Biochemist: The target is an IPExxxVDY family protein: MNKKVLKFEIDLDFVLLAITSSLKDYRLCYMVNRDLNFNFVKSEDLFLHPLHGEAPSYFSFYKYCWESSETEFYLISNKGSEGYLIPEMNKTDYLLMIKNYIDVNDLEDIVLRLNRIPEIVAAVKVDPKKIKSRENLLF

The starting design is a 94-residue minibinder: SVEEILSLLDEEELRRMDRFMRETLEEYRREKAEERGKPEEEVDVEKITPHIMVQWLQKNKPEVMEAVEDDEELDRVLEELRELVREEAERQEQ

This is the structural model for those sequences.
């Protein structure tokens, strides 16, 4: 029944999940890859240029792609060397960003599998439009 | 323990890991050298190396990753494993 109502394309620039976990980045990446059957690979840290004399900071950054749908996945640390990527979300340790098309059932499965990882306290979908610092995610 | 975890790898696996790391770091250096307009040998690989090691372990020896109890232990395992890989590569060169 609700499949017809929920079977719509996500009409956002990206989908964003907030992940709470005390794991170090490459250990979290390992567990996400294992349990979601993903192949996140480390890329160079995300480095934000200061806008108004703020200290620069860098954040761990992983990439993965579903080639058939060109769905792009990014796993990003929210806590960096000098501060937060998204400061208003200071209780969030990591962000999972999904760009381009993703089917609603696949998204629900990703959220479910993330929350089954014991070392992940919570993984929740957040509305990027409500994030003041969302320009830090335009890469 | 670190010693028990490292015992899960034999000399052939160390050689395979060495090959994977060298090939992956070579590709990484080439990509970053082009992106930054500088020689490949000037690209720093220290930050990426533990991630490449975990990538290999994920695919080839997940029991190493499963045996680790916390992040500090993983760091020590990776440090010692890197040394074992280097030592094995040196033995092959004589």
């Amino acid at each position: 029944m609700n499949k017809k109502v929920l079977k719509f394309e996500i009409d956002l620039d990206f989908v964003l999940l907030a992940i709470t976990s005390s794991l170090k980045d490459y250990r979290l990446c390992y567990m996400v890859n294992r349990d979601l059957n993903f192949n996140f690979v480390k890329s160079e840290d995300l480095f934000l240029h200061p806008l108004h004399g703020e200290a620069p900071s860098y954040f761990s950054f992983y990439k993965y792609c579903w080639e058939s749908s060109e769905t792009e996945f990014y796993l990003i640390s929210n806590k960096g060397s000098e501060g937060y990527l998204i400061p208003e979300m200071n209780k969030t340790d990591y962000l999972l960003m999904i760009k381009n098309y993703i089917d609603v059932n696949d998204l629900e499965d990703i959220v479910l599998r993330l929350n089954r990882i014991p070392e992940i306290v919570a993984a929740v979908k957040v509305d990027p439009k409500k994030i003041k610092s969302r320009e830090n995610l335009l890469f | 323990s670190v010693e028990e975890i490292l015992s899960l790898l034999d000399e052939e696996e160390l050689r395979r890991m060495d090959r994977f790391m060298r090939e992956t770091l070579e590709e990484y250096r080439r990509e970053k050298a082009e992106e930054r307009g500088k020689p490949e040998e000037e690209v720093d690989v220290e930050k990426i190396t533990p991630h490449i090691m975990v990538q290999w372990l994920q695919k080839n020896k997940p029991e190493v990753m499963e045996a680790v109890e916390d992040d500090e232990e993983l760091d020590r395992v990776l440090e010692e494993l890197r040394e074992l890989v280097r030592e094995e590569a040196e033995r092959q060169e004589q």

Where do they meet?

Structural biologist: The target presents a helical patch bearing Y26, R27, Y30, N33 and R34, a loop from S22 to K24, and a loop stretch from V41 to D45. Binder helices 3 to 5 cover the patch, while helix 2 faces target E44. All structures and binding effects here are computed, not measured.

Biochemist: Take K32R. The binder's helix 2 lysine lies against target E44 and forms a salt bridge with it.

Structural biologist: The mutant is expected to be a stronger binder and becomes the baseline. Arginine keeps both interactions, and its broader charged group may meet the carboxylate more easily.

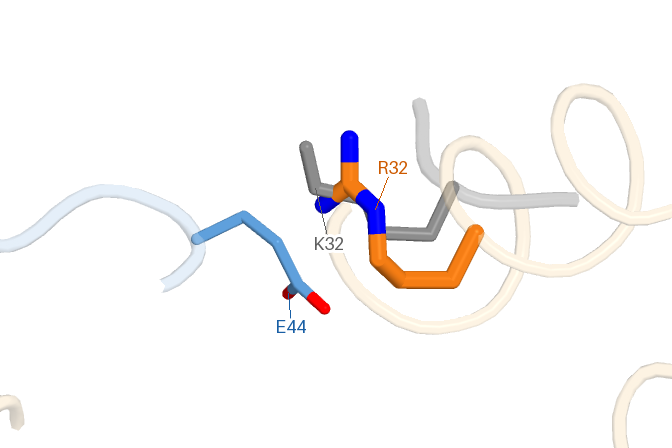
K32R beside target E44, with the old side chain gray, the new one orange and target residues blue. These views use one predicted model apiece and draw its polar contacts as dashes; the text goes by what most predictions agree on, which may be fewer bonds.

Biochemist: And Y28F? That helix 2 tyrosine only grazes target E44.

Structural biologist: It is computed to be strongly unfavorable, with no reliable binding pose. Only a hydroxyl is removed, and so faint a contact doesn't explain the result.

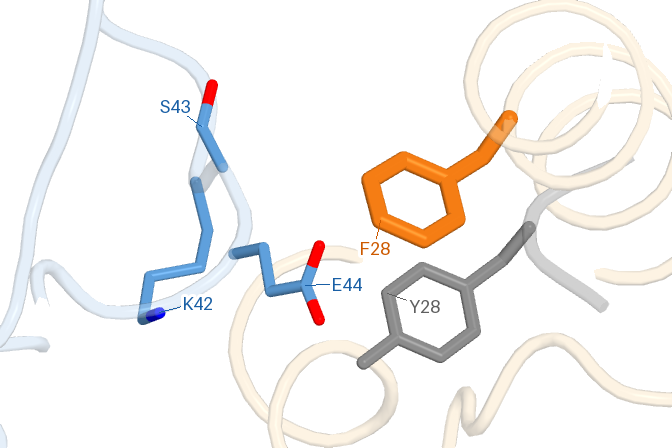
Y28F with target K42, S43 and E44.

Biochemist: What about K59Q in helix 3, where the lysine has no lasting contact with the target?

Structural biologist: This is predicted to stabilize the complex, so it is carried forward. The glutamine just brushes target N39. Shedding a positive charge may help, but the contacts offer little explanation.

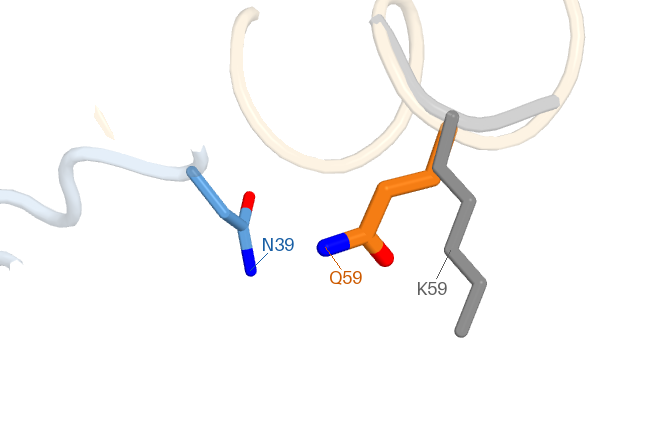
K59Q near target N39.

Biochemist: Consider I48G+Q55D, also in helix 3. I48 rests on target K42, and Q55 skims target V41.

Structural biologist: The mutant is expected to be a much weaker binder, and no dependable pose emerges. Glycine could loosen the helix, while aspartate brings charge near a hydrophobic side chain. Either might be responsible.

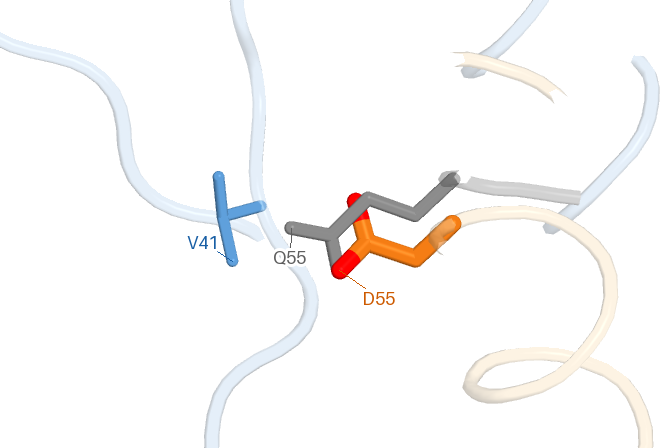
Q55D near target V41.

Biochemist: How does D71W+D75I fare in helix 5? D71 touches target L23 and K24, hydrogen-bonds to the K24 backbone and pairs with R27. D75 forms a salt bridge with target K24 and a hydrogen bond with Y26.

Structural biologist: The pair is predicted to destabilize the complex severely, leaving its geometry uncertain. These hydrophobic side chains probably cannot replace that polar network, though their effects can't be separated.

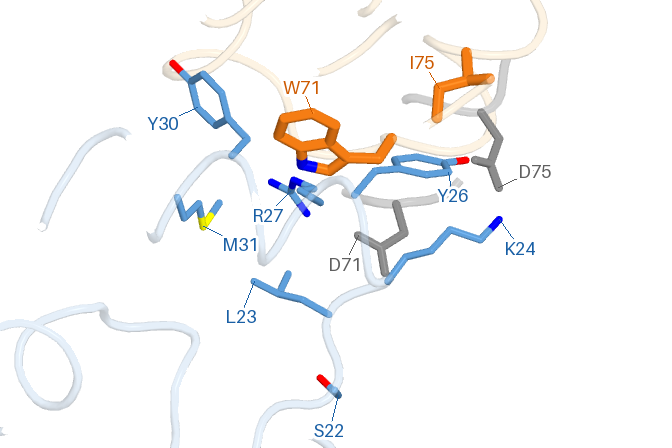
D71W+D75I laid onto the earlier design's pose, with target S22 to K24, Y26, R27, Y30 and M31.

Biochemist: And I48Q, replacing the isoleucine that leans on target K42?

Structural biologist: It is computed to be about neutral, so the baseline stays. Glutamine hydrogen-bonds to K42, perhaps an even trade for the nonpolar contact.

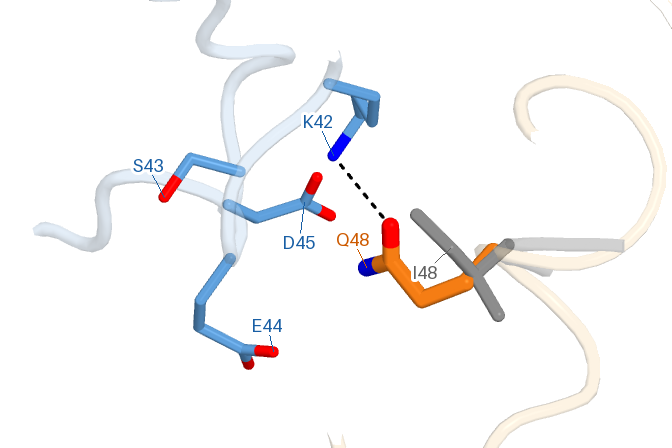
I48Q with target K42 to D45.

Biochemist: R32E reverses the charge of the arginine paired with target E44. What happens?

Structural biologist: A weaker binder is expected. E32 hydrogen-bonds to target S43 but sits against the like charge of E44. A hydrogen bond that binder Y28 makes to E44 in the current baseline also disappears. Together with the lost salt bridge, that may outweigh the new bond.

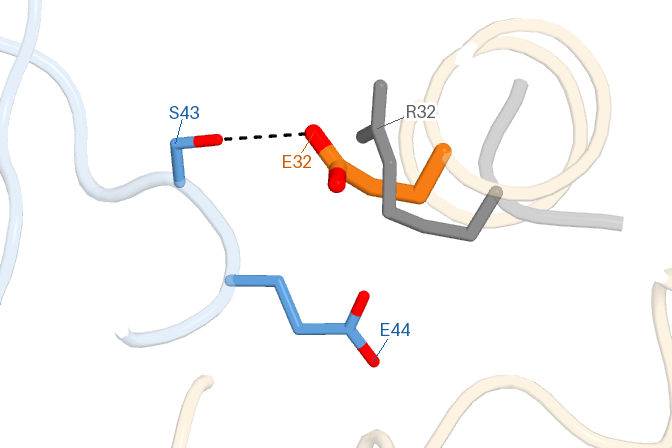
R32E with target S43 and E44, the old binder laid onto the new pose.

Biochemist: What of R32K+Q58F? R32 has that salt bridge, and Q58 in helix 3 lies against target Y30 and N33, hydrogen-bonding to N33.

Structural biologist: That combination is computed to be highly unfavorable. Lysine still pairs with target E44, though binder Y28 loses its bond there. Phenylalanine contacts target Y30, N33 and R34 but cannot keep the N33 hydrogen bond. That loss may add to the cost of undoing K32R.

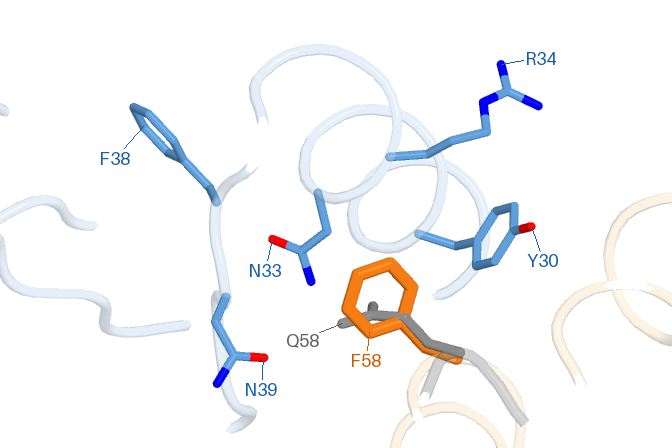
Q58F with target Y30, N33, R34, F38 and N39.

Biochemist: Then I48L+L74I. I48 sits on target K42, and L74 in helix 5 on target Y26 and R27.

Structural biologist: These substitutions are predicted to destabilize the complex. L48 hardly reaches target K42 and S43, I74 keeps the same partners, and binder Y28 again loses its bond to E44. Isoleucine's branching near the backbone may suit helix 5 less well, but neither change is isolated.

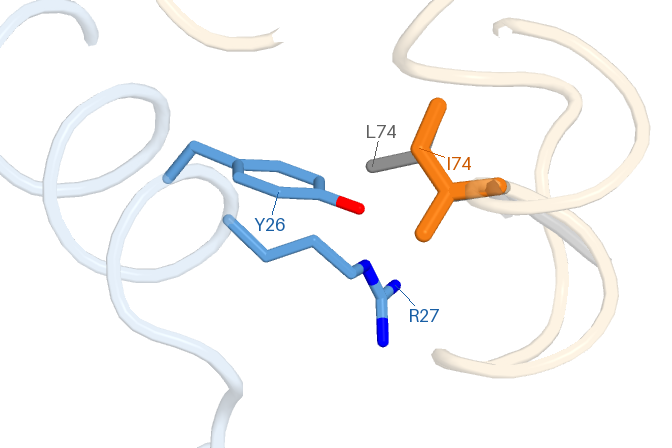
L74I with target Y26 and R27.

Biochemist: What about I48Q+D71N? I48 contacts target K42, while D71 lies along target L23 and K24, bonding to the K24 backbone and R27.

Structural biologist: This mutant is expected to be a stronger binder and takes over as the baseline. Q48 only brushes target K42 to E44, and the bond from binder Y28 to E44 goes. N71 gives up the salt bridge but hydrogen-bonds to the backbone of both target S22 and K24. Since I48Q alone is about neutral, D71N probably supplies the gain: an amide can donate hydrogen bonds as well as accept them.

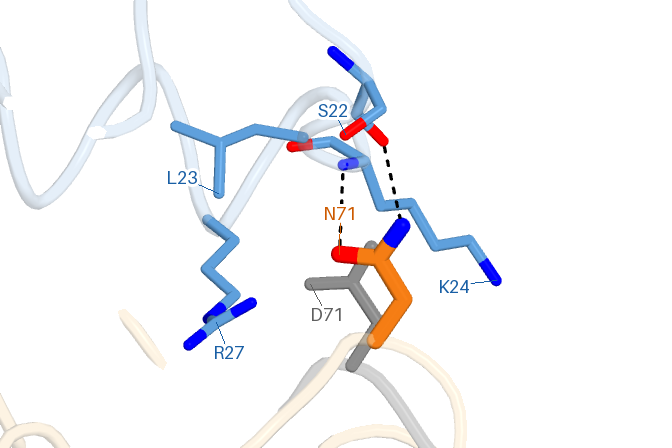
D71N with target S22, L23, K24 and R27.

Biochemist: And E35Q? This helix 2 glutamate sits near the like-charged target E44.

Structural biologist: The substitution is computed to be very unfavorable. Q35 grazes E44, binder R32 settles against E44, and binder E66 loses its packing with target Y30. Removing a repulsion would ordinarily help, and these small shifts don't account for so large a penalty.

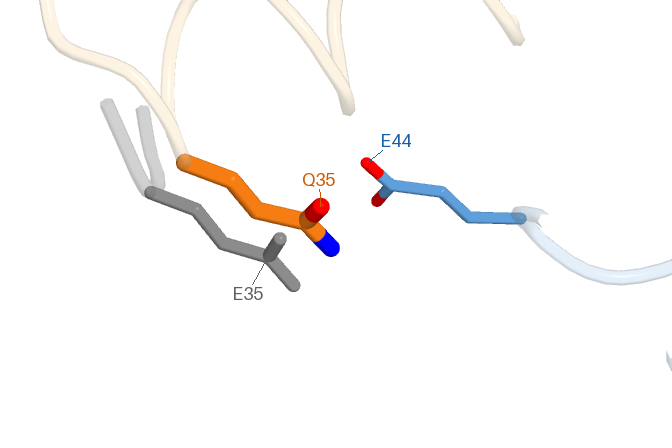
E35Q beside target E44.

Biochemist: How about Y28F+R32E? In this baseline, Y28 has only a light contact with target E44, and R32 forms the salt bridge to it.

Structural biologist: Together they are predicted to stabilize the complex, and both join the baseline. F28 and E32 each lie against target S43 and E44, despite the like charge on E32. Binder R36 now presses on E44 and hydrogen-bonds to its backbone, and binder E35 pairs with target K63.

Each substitution alone is unfavorable in an earlier baseline. Helix 2 may settle differently when both are present, although the intervening changes at binder positions 48 and 71 could also matter.

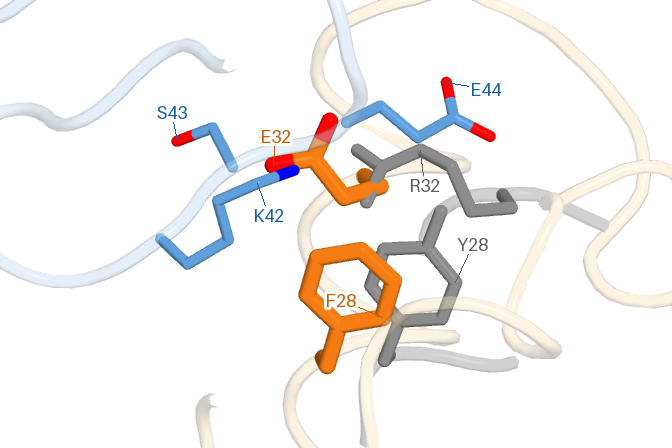
Y28F+R32E with target K42, S43 and E44.

Biochemist: What does F28V do, given that the ring rests on target S43 and E44?

Structural biologist: The mutant is expected to be a weaker binder. Valine makes no steady contact, and the binder's D44 loses a backbone hydrogen bond with the target's E44. Valine is probably too short to support this arrangement.

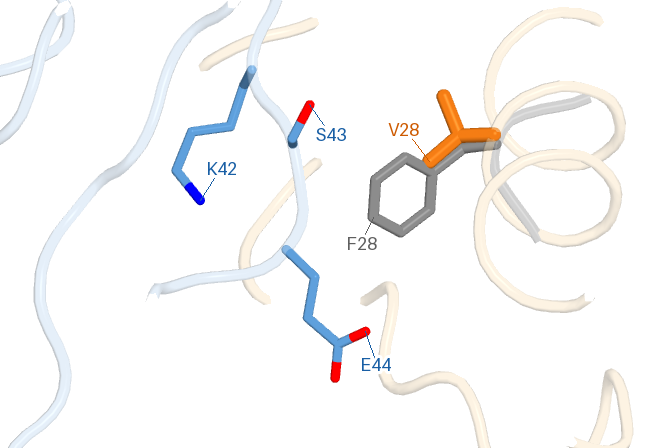
F28V with target K42, S43 and E44.

Biochemist: And R36E in helix 2? The arginine meets target E44 through packing, a salt bridge and a hydrogen bond to its backbone.

Structural biologist: Reversing that charge is predicted to destabilize the complex. E36 faces the like charge of E44. Binder K38 and D44 also lose their bonds to E44, and binder E35 loses target K63. The arginine seems to hold a wider network in place.

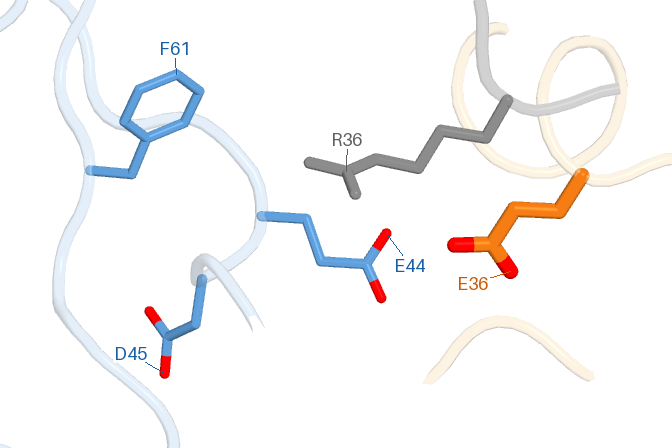
R36E with target E44, D45 and F61.

Biochemist: Take Q58M+V68Y. Q58 contacts target Y30 and hydrogen-bonds to N33, while V68, in a binder loop, skims target R27.

Structural biologist: A far weaker binder is expected. Methionine touches Y30 and N33 without the hydrogen bond. Y68 makes a backbone hydrogen bond to R27, and binder E32 gains a bond to target S43. As with Q58F, losing the N33 bond is a plausible cause, but both mutants carry a second substitution.

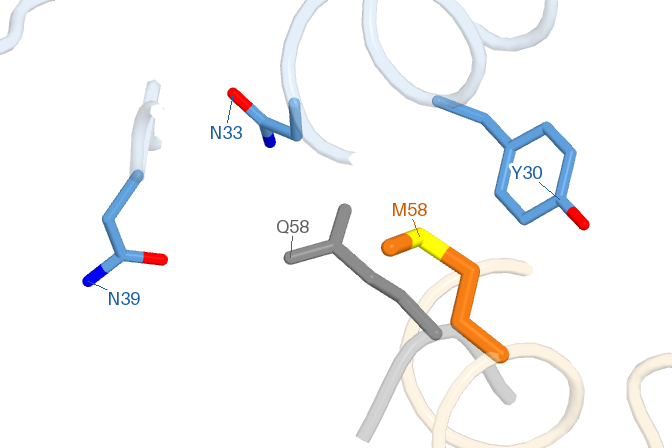
Q58M with target Y30, N33 and N39.

Biochemist: What about D44S+Q48R? The binder's D44, in a loop, touches the target's E44 and makes a backbone hydrogen bond with it. Q48 brushes target K42 to E44.

Structural biologist: This is computed to be strongly unfavorable. S44 has no stable contact, although R48 lies against target K42 and bonds to its backbone. Binder R36 loses its bond to the E44 backbone, and binder K47 its salt bridge with target D45. The binder loop may shift, but either substitution could cause that.

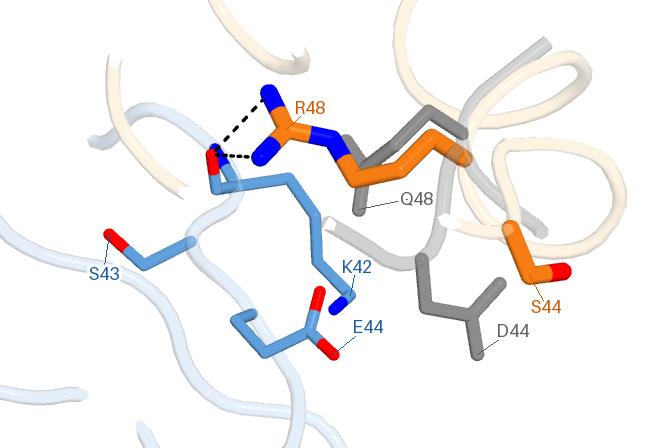
D44S+Q48R with target K42, S43 and E44.

Biochemist: Which design comes out best overall?

Structural biologist: The one carrying Y28F+K32E+I48Q+K59Q+D71N relative to the start. It has a confidently modelled interface and is expected to be a much stronger binder.

Its sequence is: SVEEILSLLDEEELRRMDRFMRETLEEFRREEAEERGKPEEEVDVEKQTPHIMVQWLQQNKPEVMEAVEDNEELDRVLEELRELVREEAERQEQ

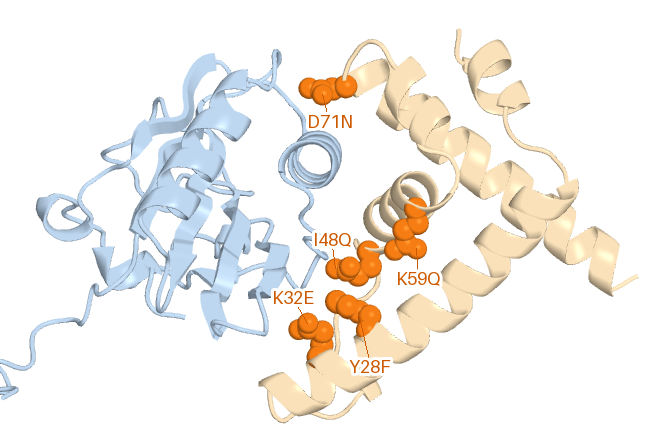
The final complex, with the target pale blue, the binder pale orange and side chains that differ from the start as orange spheres.

Biochemist: So what does this target want from a binder?

Structural biologist: The predictions favor nonpolar cover for its two helical tyrosines: binder P50, V54, L74 and L78 on Y26, and P62 and M65 on Y30, though most of these are never varied. Polar partners surround them, with binder H51 bonding to target Y62, Q58 to N33, and E66 to Y30 and R34. The target's S22 to K24 loop suits an amide at binder position 71, alongside the acidic D75.

Around target E44, the predictions favor an aromatic residue at binder position 28, with F28 and E32 taken as a pair, and a positive charge at 36. Binder E35, K38, D44 and K47 complete that network. Position 48 accepts isoleucine or glutamine, and 59 does better with glutamine than lysine.

They argue against shrinking F28, neutralizing E35, making position 36 acidic or putting hydrophobic residues at both 71 and 75, and more tentatively against giving up the Q58 hydrogen bond. In helix 2, a substitution is best judged together with its neighbors.